Reshaping a minibinder against a DUF3168 domain-containing protein

Our target was a DUF3168 domain-containing protein, with this sequence: MSRHPIVRIYNLLIKDDDLKTLLKSEKSPKIFTFDIPENYQKKEYTPLIRITEILLENTLYRDGDSEYYRFLFAVEAMGNDINTTHAVSERVNDIVKSHNGRVISRDLSKEDKLGIFNQMNEYQIILPVKETL

We began with this 93-residue minibinder: GEAELRALFERIRGMFRSRKHTPEELEDVVHRFLAVLRASGDVTEEEIARFRRLLAAHRRAREEGEGDEAYLALTDIRIFLRQLLVNYLVRHR

This is the structural model for those sequences.
């Protein structure tokens, strides 16, 4: 069975206990894969994460069955203070790194009036097309 | 071409990081980016319409003092221009 890589990334993040602690919710951490629901677009609902696809392509072709995805994606860690935002972002980096990925870009932004920080990291990950469940 | 798209995208990254731009400055960069892609057939009318809606939402939010809504629109613009840039690079390699 092969799931879309964005679903696979979501599942890696939602299952990580350290990340759930950093997101201040064990049962319902705020991790989104498309749009952040409008009712969550406020400071009081941080910290939260959004995952967005940049590119999906096949790579590393061989005779036989070895086939991989090259998946480029963004993860935005949003928080109401810089250290919380950094901690969330660094944990995502660790998770991605442990699954054959790497960070390729980092941009930090702050909304001065609201005090909301956004750490936008872009990643590349190489995933086998076929999953082992 | 590629050099202009990359330069325009670096301006978008700067706007995302600093937030020190007017709505007009953002709109100018986005329109120029889309014009380059349109000339080479690398953007659809649906994609252009999406950016028009995002720019309108950003301007409205800025004018109404809704900083988080303006920021989310800017963030979406940043990510979606990245998608277009990467797709362009793949098609033309």
């Amino acid at each position: 069975m092969s799931r879309h890589p964005i679903v696979r990334i979501y599942n890696l993040l939602i299952k990580d206990d350290d990340l759930k602690t950093l997101l201040k919710s064990e049962k319902s951490p705020k991790i989104f894969t498309f749009d952040i629901p409008e009712n969550y677009q406020k400071k009081e609902y941080t910290p939260l994460i959004r995952i967005t696809e940049i590119l999906l392509e096949n790579t590393l072709y061989r005779d036989g069955d070895s086939e991989y995805y090259r998946f480029l994606f963004a993860v935005e860690a949003m928080g109401n203070d810089i250290n919380t935002t950094h901690a969330v972002s660094e944990r995502v980096n660790d998770i991605v790194k442990s699954h054959n990925g790497r960070v390729i870009s980092r941009d930090l932004s702050k909304e001065d009036k609201l005090g909301i920080f956004n750490q936008m990291n872009e990643y590349q990950i190489i995933l086998p097309v076929k999953e082992t469940l | 071409g590629e050099a202009e798209l990359r330069a325009l995208f670096e301006r978008i990254r700067g706007m995302f990081r600093s937030r020190k731009h007017t709505p007009e400055e953002l709109e100018d960069v986005v329109h120029r980016f889309l014009a380059v892609l349109r000339a080479s057939g690398d953007v659809t009318e649906e994609e252009i319409a999406r950016f028009r809606r995002l720019l309108a939402a950003h301007r409205r939010a800025r004018e109404e003092g809704e900083g988080d809504e303006a920021y989310l629109a800017l963030t979406d613009i940043r990510i979606f221009l990245r998608q277009l840039l990467v797709n362009y690079l793949v098609r033309h390699r």

The site lay mostly across the target's strands, where nonpolar I54 and M120 sat among charged R50, D107 and E122. The binder met it with helix 4, helix 1 and a little of its loops. Everything we will follow, structures and shifts in binding alike, was predicted rather than measured. Each variant was made from the best design so far, the current lead, and compared with it.

The first change was R78Y in helix 4, where the arginine formed salt bridges with target D107 and E122 and rested on M120. Here the change sharply lowered predicted binding. No reliable pose emerged, but losing a positive charge between acidic residues was a plausible cause.

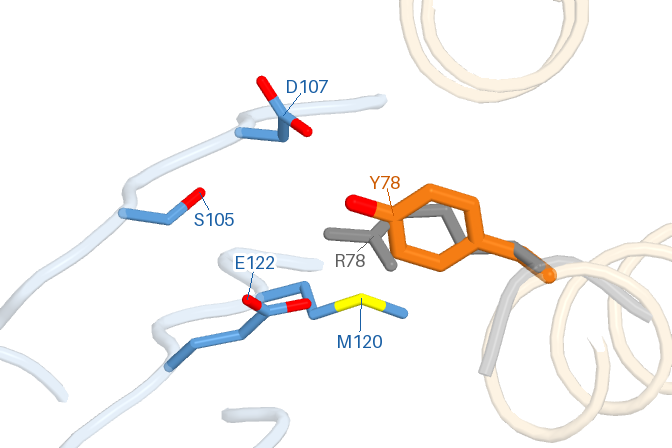
R78Y overlaid on the earlier pose, with the old side chain gray, the new one orange, and target S105, D107, M120 and E122 blue. Throughout, dashed lines are the polar contacts of just the one model drawn; the description keeps to bonds found in a majority of the models.

D68F, also in helix 4, replaced an aspartate that touched only target L114. Following this change, the complex showed greatly improved predicted binding, and the variant became the current lead. The ring lay against target Q41, K42, M78, L114 and I116, probably burying nonpolar surface that a short, charged side chain could not.

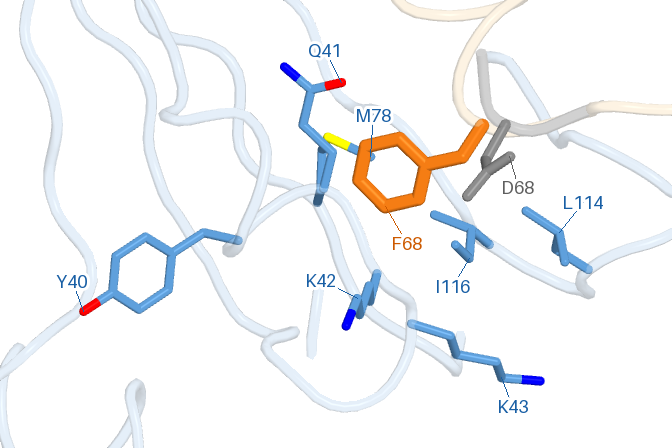
D68F with target Y40, Q41, K42, K43, M78, L114 and I116.

Next, R19E replaced a loop arginine touching target E111, while F68D took the ring out of its patch. The pair appeared to impair modelled binding severely. Binder D68 reached only target L114, and the new glutamate sat near acidic E111 and D112. Undoing the earlier gain probably explained much, and repulsion may have added to it.

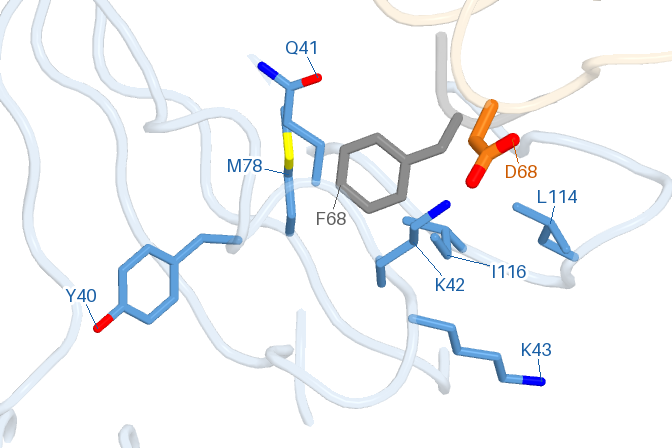
F68D with target Y40, Q41, K42, K43, M78, L114 and I116.

F16T with F68E removed both the helix 1 ring lying on target D107, S109 and M120 and the ring beside target L114. Here predicted binding fell steeply. Without a dependable pose, we could only suspect lost nonpolar packing, and could not divide the blame.

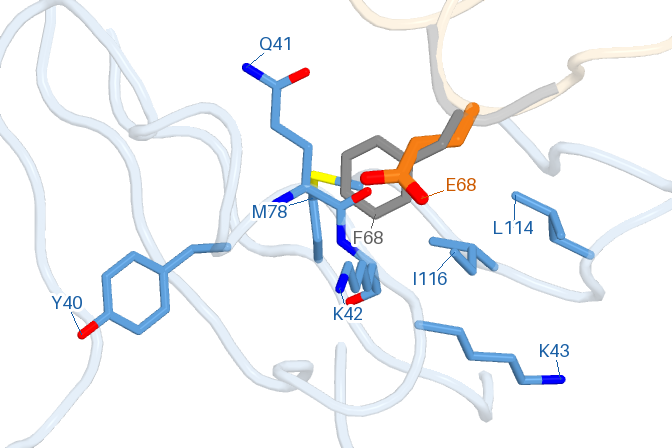
F68E overlaid on the earlier pose, with target Y40, Q41, K42, K43, M78, L114 and I116.

D76Y replaced the helix 4 aspartate paired with target R50. Afterwards, the complex showed impaired binding in the model. Tyrosine hydrogen-bonded to target D35, R50 and the I36 backbone, apparently a poor trade for the salt bridge.

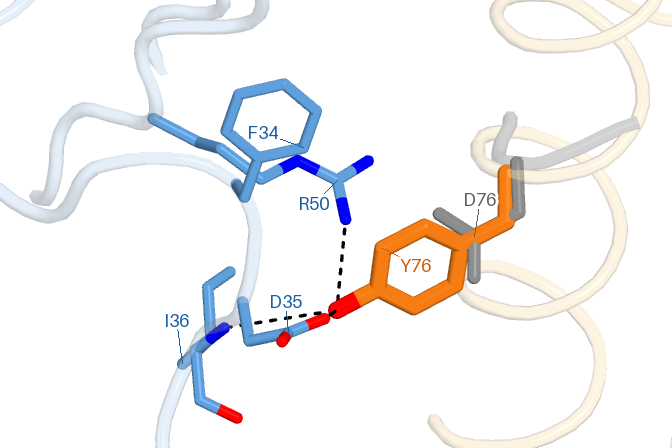
D76Y with target F34, D35, I36 and R50.

L72Q altered a helix 4 leucine resting on target Q41. It appeared to have little effect on predicted binding, and the current lead stood. Glutamine kept that contact and added a hydrogen bond, perhaps offset by contacts lost elsewhere.

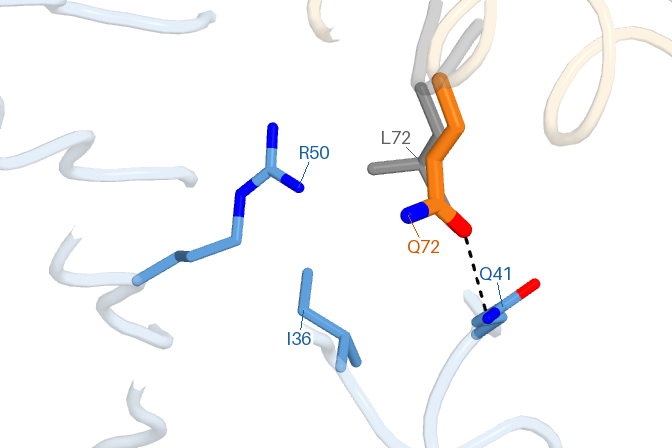
L72Q with target I36, Q41 and R50.

R19H changed the loop arginine lying against target E111. Here computed binding held about steady, and the arginine stayed. Histidine still touched target E111 and hydrogen-bonded to S109, suggesting that arginine was not essential there.

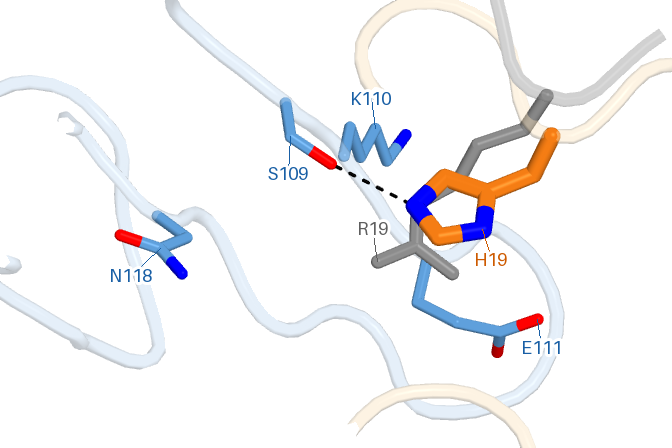
R19H with target S109, K110, E111 and N118.

Then R78Y came with I79L. The arginine bridged target D107 and E122, and the neighboring isoleucine sat on T52 and M120. Following these changes, predicted binding was much poorer. Leucine kept the isoleucine's partners, while tyrosine offered target D107 a hydrogen bond in place of the salt bridges. Given its earlier result alone, R78Y was the likelier cause.

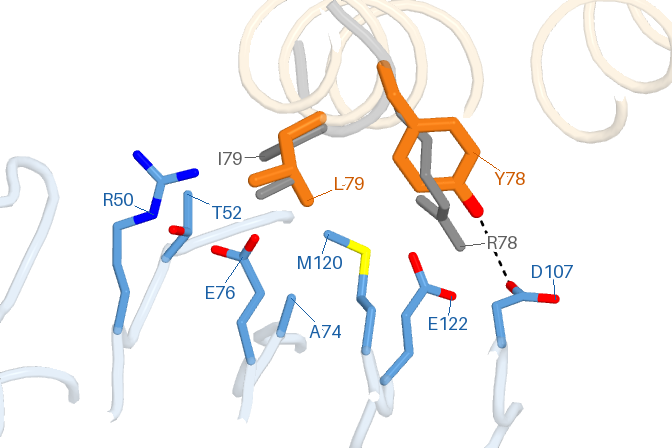
I79L and R78Y with target R50, T52, A74, E76, D107, M120 and E122.

I79F put a ring in place of that isoleucine on target T52 and M120. It appeared to impair modelled binding greatly. Phenylalanine touched target T52, E53 and I54 but left M120, so its bulk may have fitted the original spot poorly.

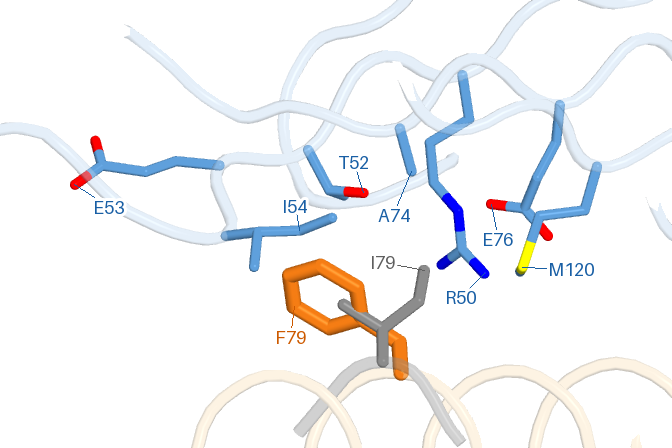
I79F with target R50, T52, E53, I54, A74, E76 and M120.

F51M in helix 3 and E69R in helix 4 changed residues with no lasting target contact. Here the pair raised predicted binding, and both entered the current lead. Methionine made no steady contact and arginine only grazed target Q41, though binder L72, T75 and R78 gained contacts. A subtle repositioning was possible, but the changed residues' own contacts did not explain the gain.

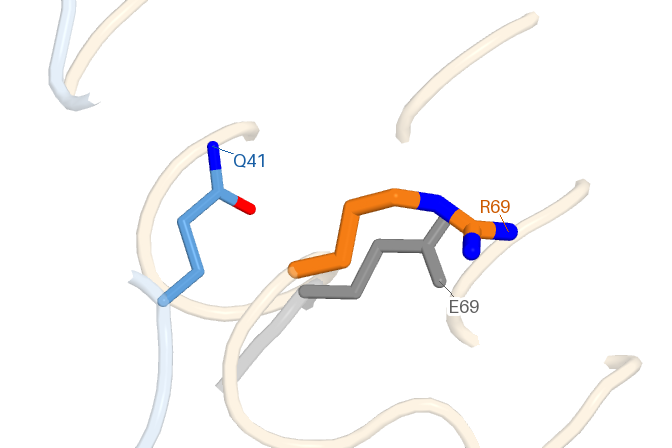
E69R with target Q41.

R13Y replaced a helix 1 arginine paired with target D107, while F68W enlarged the ring beside target M78 and L114. Following both, the complex showed weaker predicted binding. Tyrosine hydrogen-bonded to target E122, tryptophan reached L48 but left M78, and binder F16 lost hold of target D107 and S109. Either lost charge or added bulk could have been responsible.

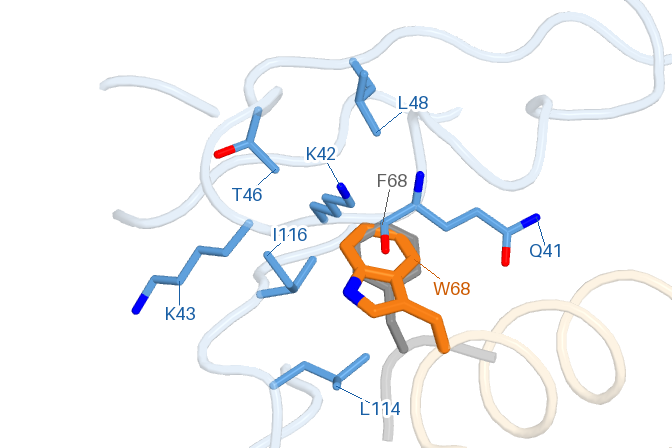
F68W with target Q41, K42, K43, T46, L48, L114 and I116.

F68L with R78Y changed the ring in that patch and the arginine bridging target D107 and E122. This appeared to impair computed binding. Leucine reached only target Q41 and K42, and tyrosine could form no salt bridge, so both plausibly contributed.

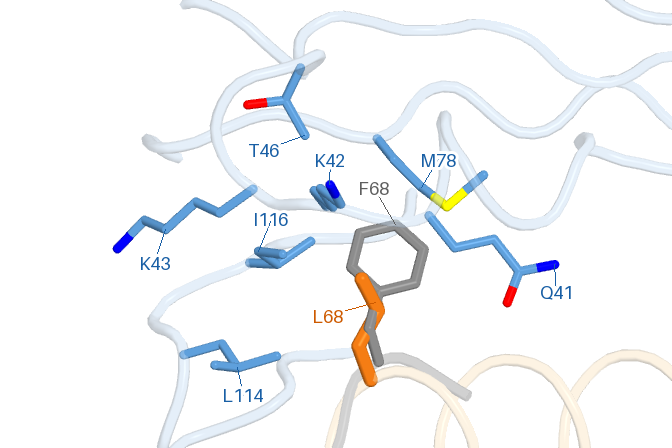
F68L with target Q41, K42, K43, T46, M78, L114 and I116.

F16R and I79E put charges in place of nonpolar residues that both rested on target M120. Here predicted binding dropped sharply. Arginine paired with target D107, but glutamate sat near like-charged E122, and neither covered M120. Lost packing and repulsion probably outweighed the new salt bridge.

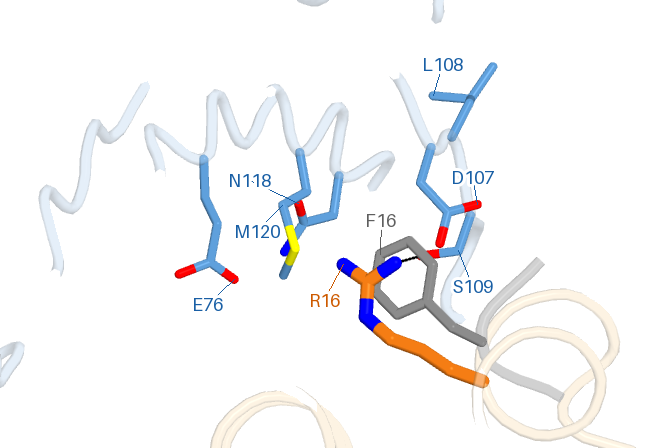
F16R with target E76, D107, L108, S109, N118 and M120.

Y71M and T75A came together in helix 4. The tyrosine hydrogen-bonded to the target backbone at S109 and N118, and the threonine to R50 and E76. Following these changes, the complex showed improved predicted binding, giving a new current lead. Methionine lay on target M78, E111 and I116, while alanine scarcely reached the surface. Flexible packing beside a small residue may have suited this stretch, though neither change was tested alone.

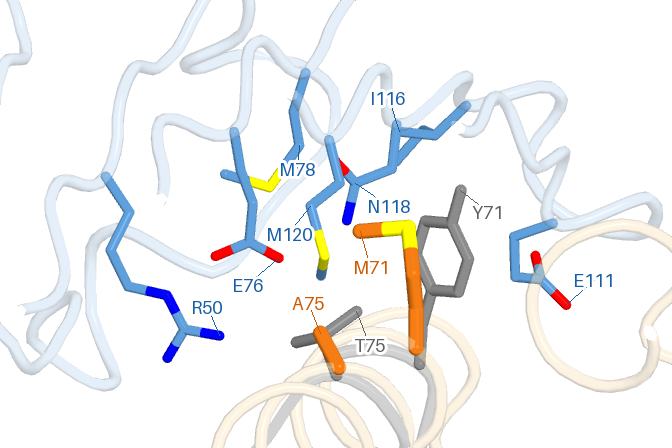
Y71M and T75A with target R50, E76, M78, E111, I116, N118 and M120.

R13Y with A75V replaced the arginine paired with target D107 and the alanine skimming E76. They appeared to impair modelled binding heavily. Tyrosine found no stable partner, valine pressed on target E76, and binder F16 left target M120. The missing salt bridge, valine's branched shape, or both could have mattered.

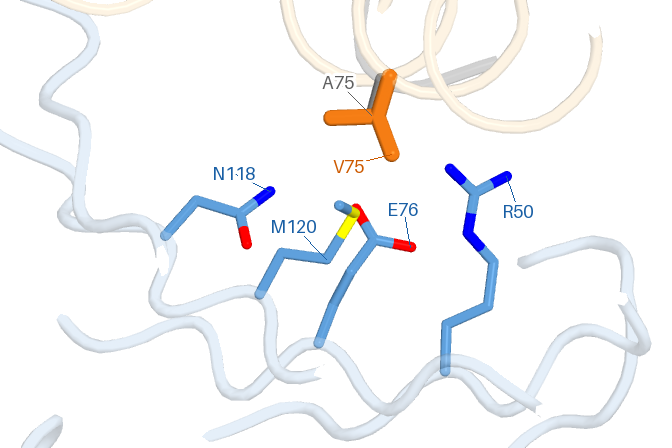
A75V with target R50, E76, N118 and M120.

R17N changed another helix 1 arginine paired with target D107, and A75H the alanine near E76 and N118. Here predicted binding stayed roughly level, and neither was kept. Asparagine hydrogen-bonded to target D107 and histidine to E76, perhaps compensating for the lost salt bridge.

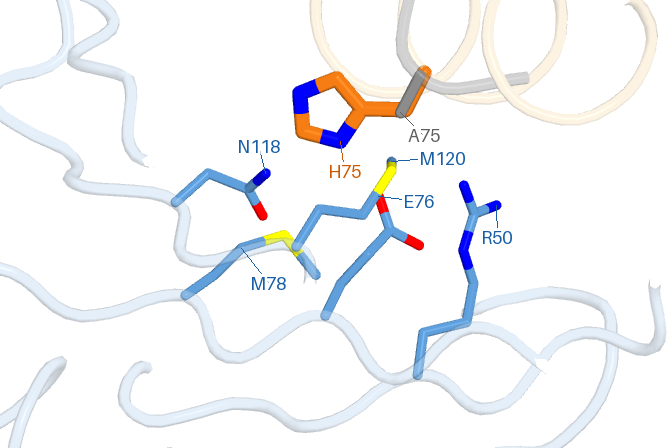
A75H with target R50, E76, M78, N118 and M120.

A75K with R78N replaced that lightly touching alanine and the arginine between target D107 and E122. Afterwards, the complex showed reduced binding in the model. Lysine reached target E76, S109 and N118, but asparagine kept only M120. The lost salt bridges, along with lost packing by binder F16, offered a likely explanation.

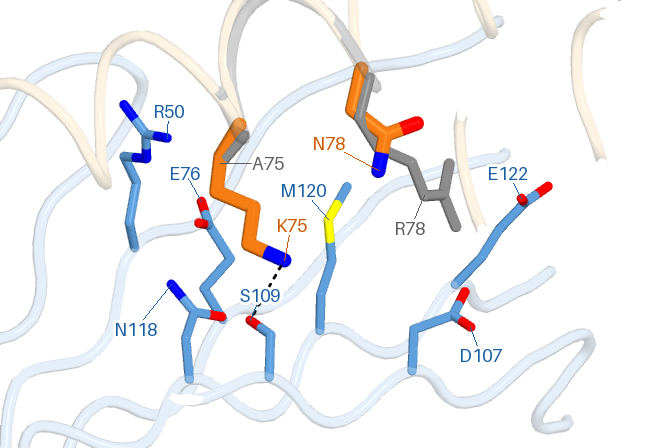
A75K and R78N with target R50, E76, D107, S109, N118, M120 and E122.

A75R alone lengthened the side chain that brushed target R50, E76, N118 and M120. It appeared to impair predicted binding. Arginine hydrogen-bonded to target S109 and the N118 backbone, while binder F16 lost its packing on target D107, S109 and M120. The long side chain seemed to compete with that ring for space.

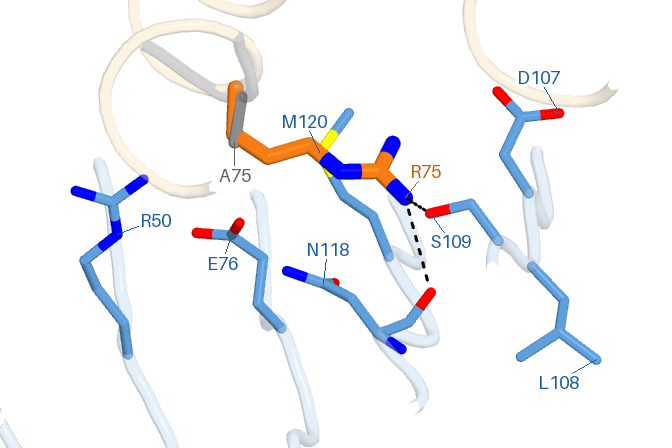
A75R with target R50, E76, D107, L108, S109, N118 and M120.

F68M and I79H replaced the ring on the target patch around L114 and the isoleucine on T52, A74 and M120. Here computed binding was about unchanged, so the current lead remained. Methionine retained target Q41, K42 and I116. Histidine kept target T52 and M120 and hydrogen-bonded to E76, possibly balancing the reduced packing.

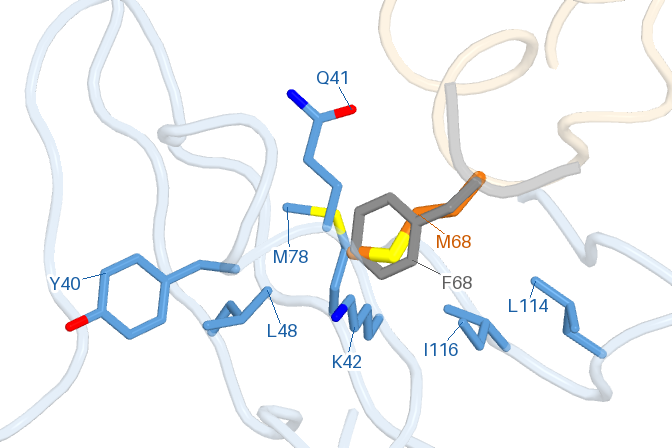
F68M with target Y40, Q41, K42, L48, M78, L114 and I116.

The best design therefore carried F51M, D68F, E69R, Y71M and T75A, and was predicted to bind far better than the start, with a confidently modelled interface. In that final model, binder R69 also formed a salt bridge with target E38.

Its sequence was: GEAELRALFERIRGMFRSRKHTPEELEDVVHRFLAVLRASGDVTEEEIARMRRLLAAHRRAREEGEGFRAMLALADIRIFLRQLLVNYLVRHR

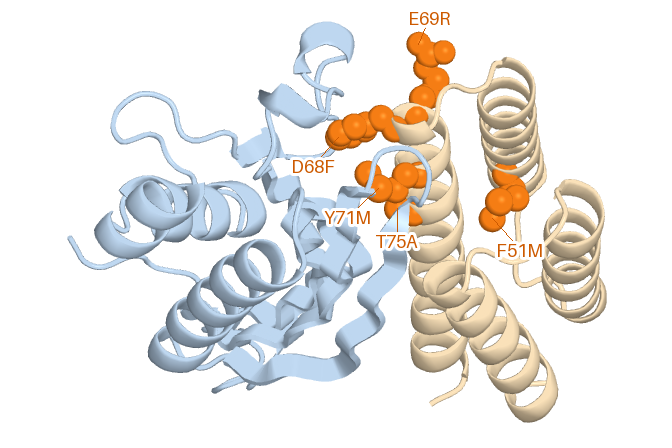
The final complex, target pale blue and binder pale orange, with side chains that differ from the start as orange spheres.

So what did this target want? The predictions favored a sizeable nonpolar residue at binder position 68, most clearly phenylalanine, against target Q41, K42, L114 and I116. They favored keeping target M120 covered by binder F16 and I79, although histidine at 79 was tolerated alongside methionine at 68. Around that packing they favored matched charges: binder R78 between target D107 and E122, binder D76 facing target R50, and probably binder R13 on target D107. Methionine at 71 with alanine at 75 helped as a pair, as did methionine at 51 with arginine at 69.

On the binder, the predictions argued against acids at 68, tyrosine at 76 or 78, phenylalanine at 79, and long positive side chains at 75. New hydrogen bonds often failed to pay for the salt bridges or packing they displaced.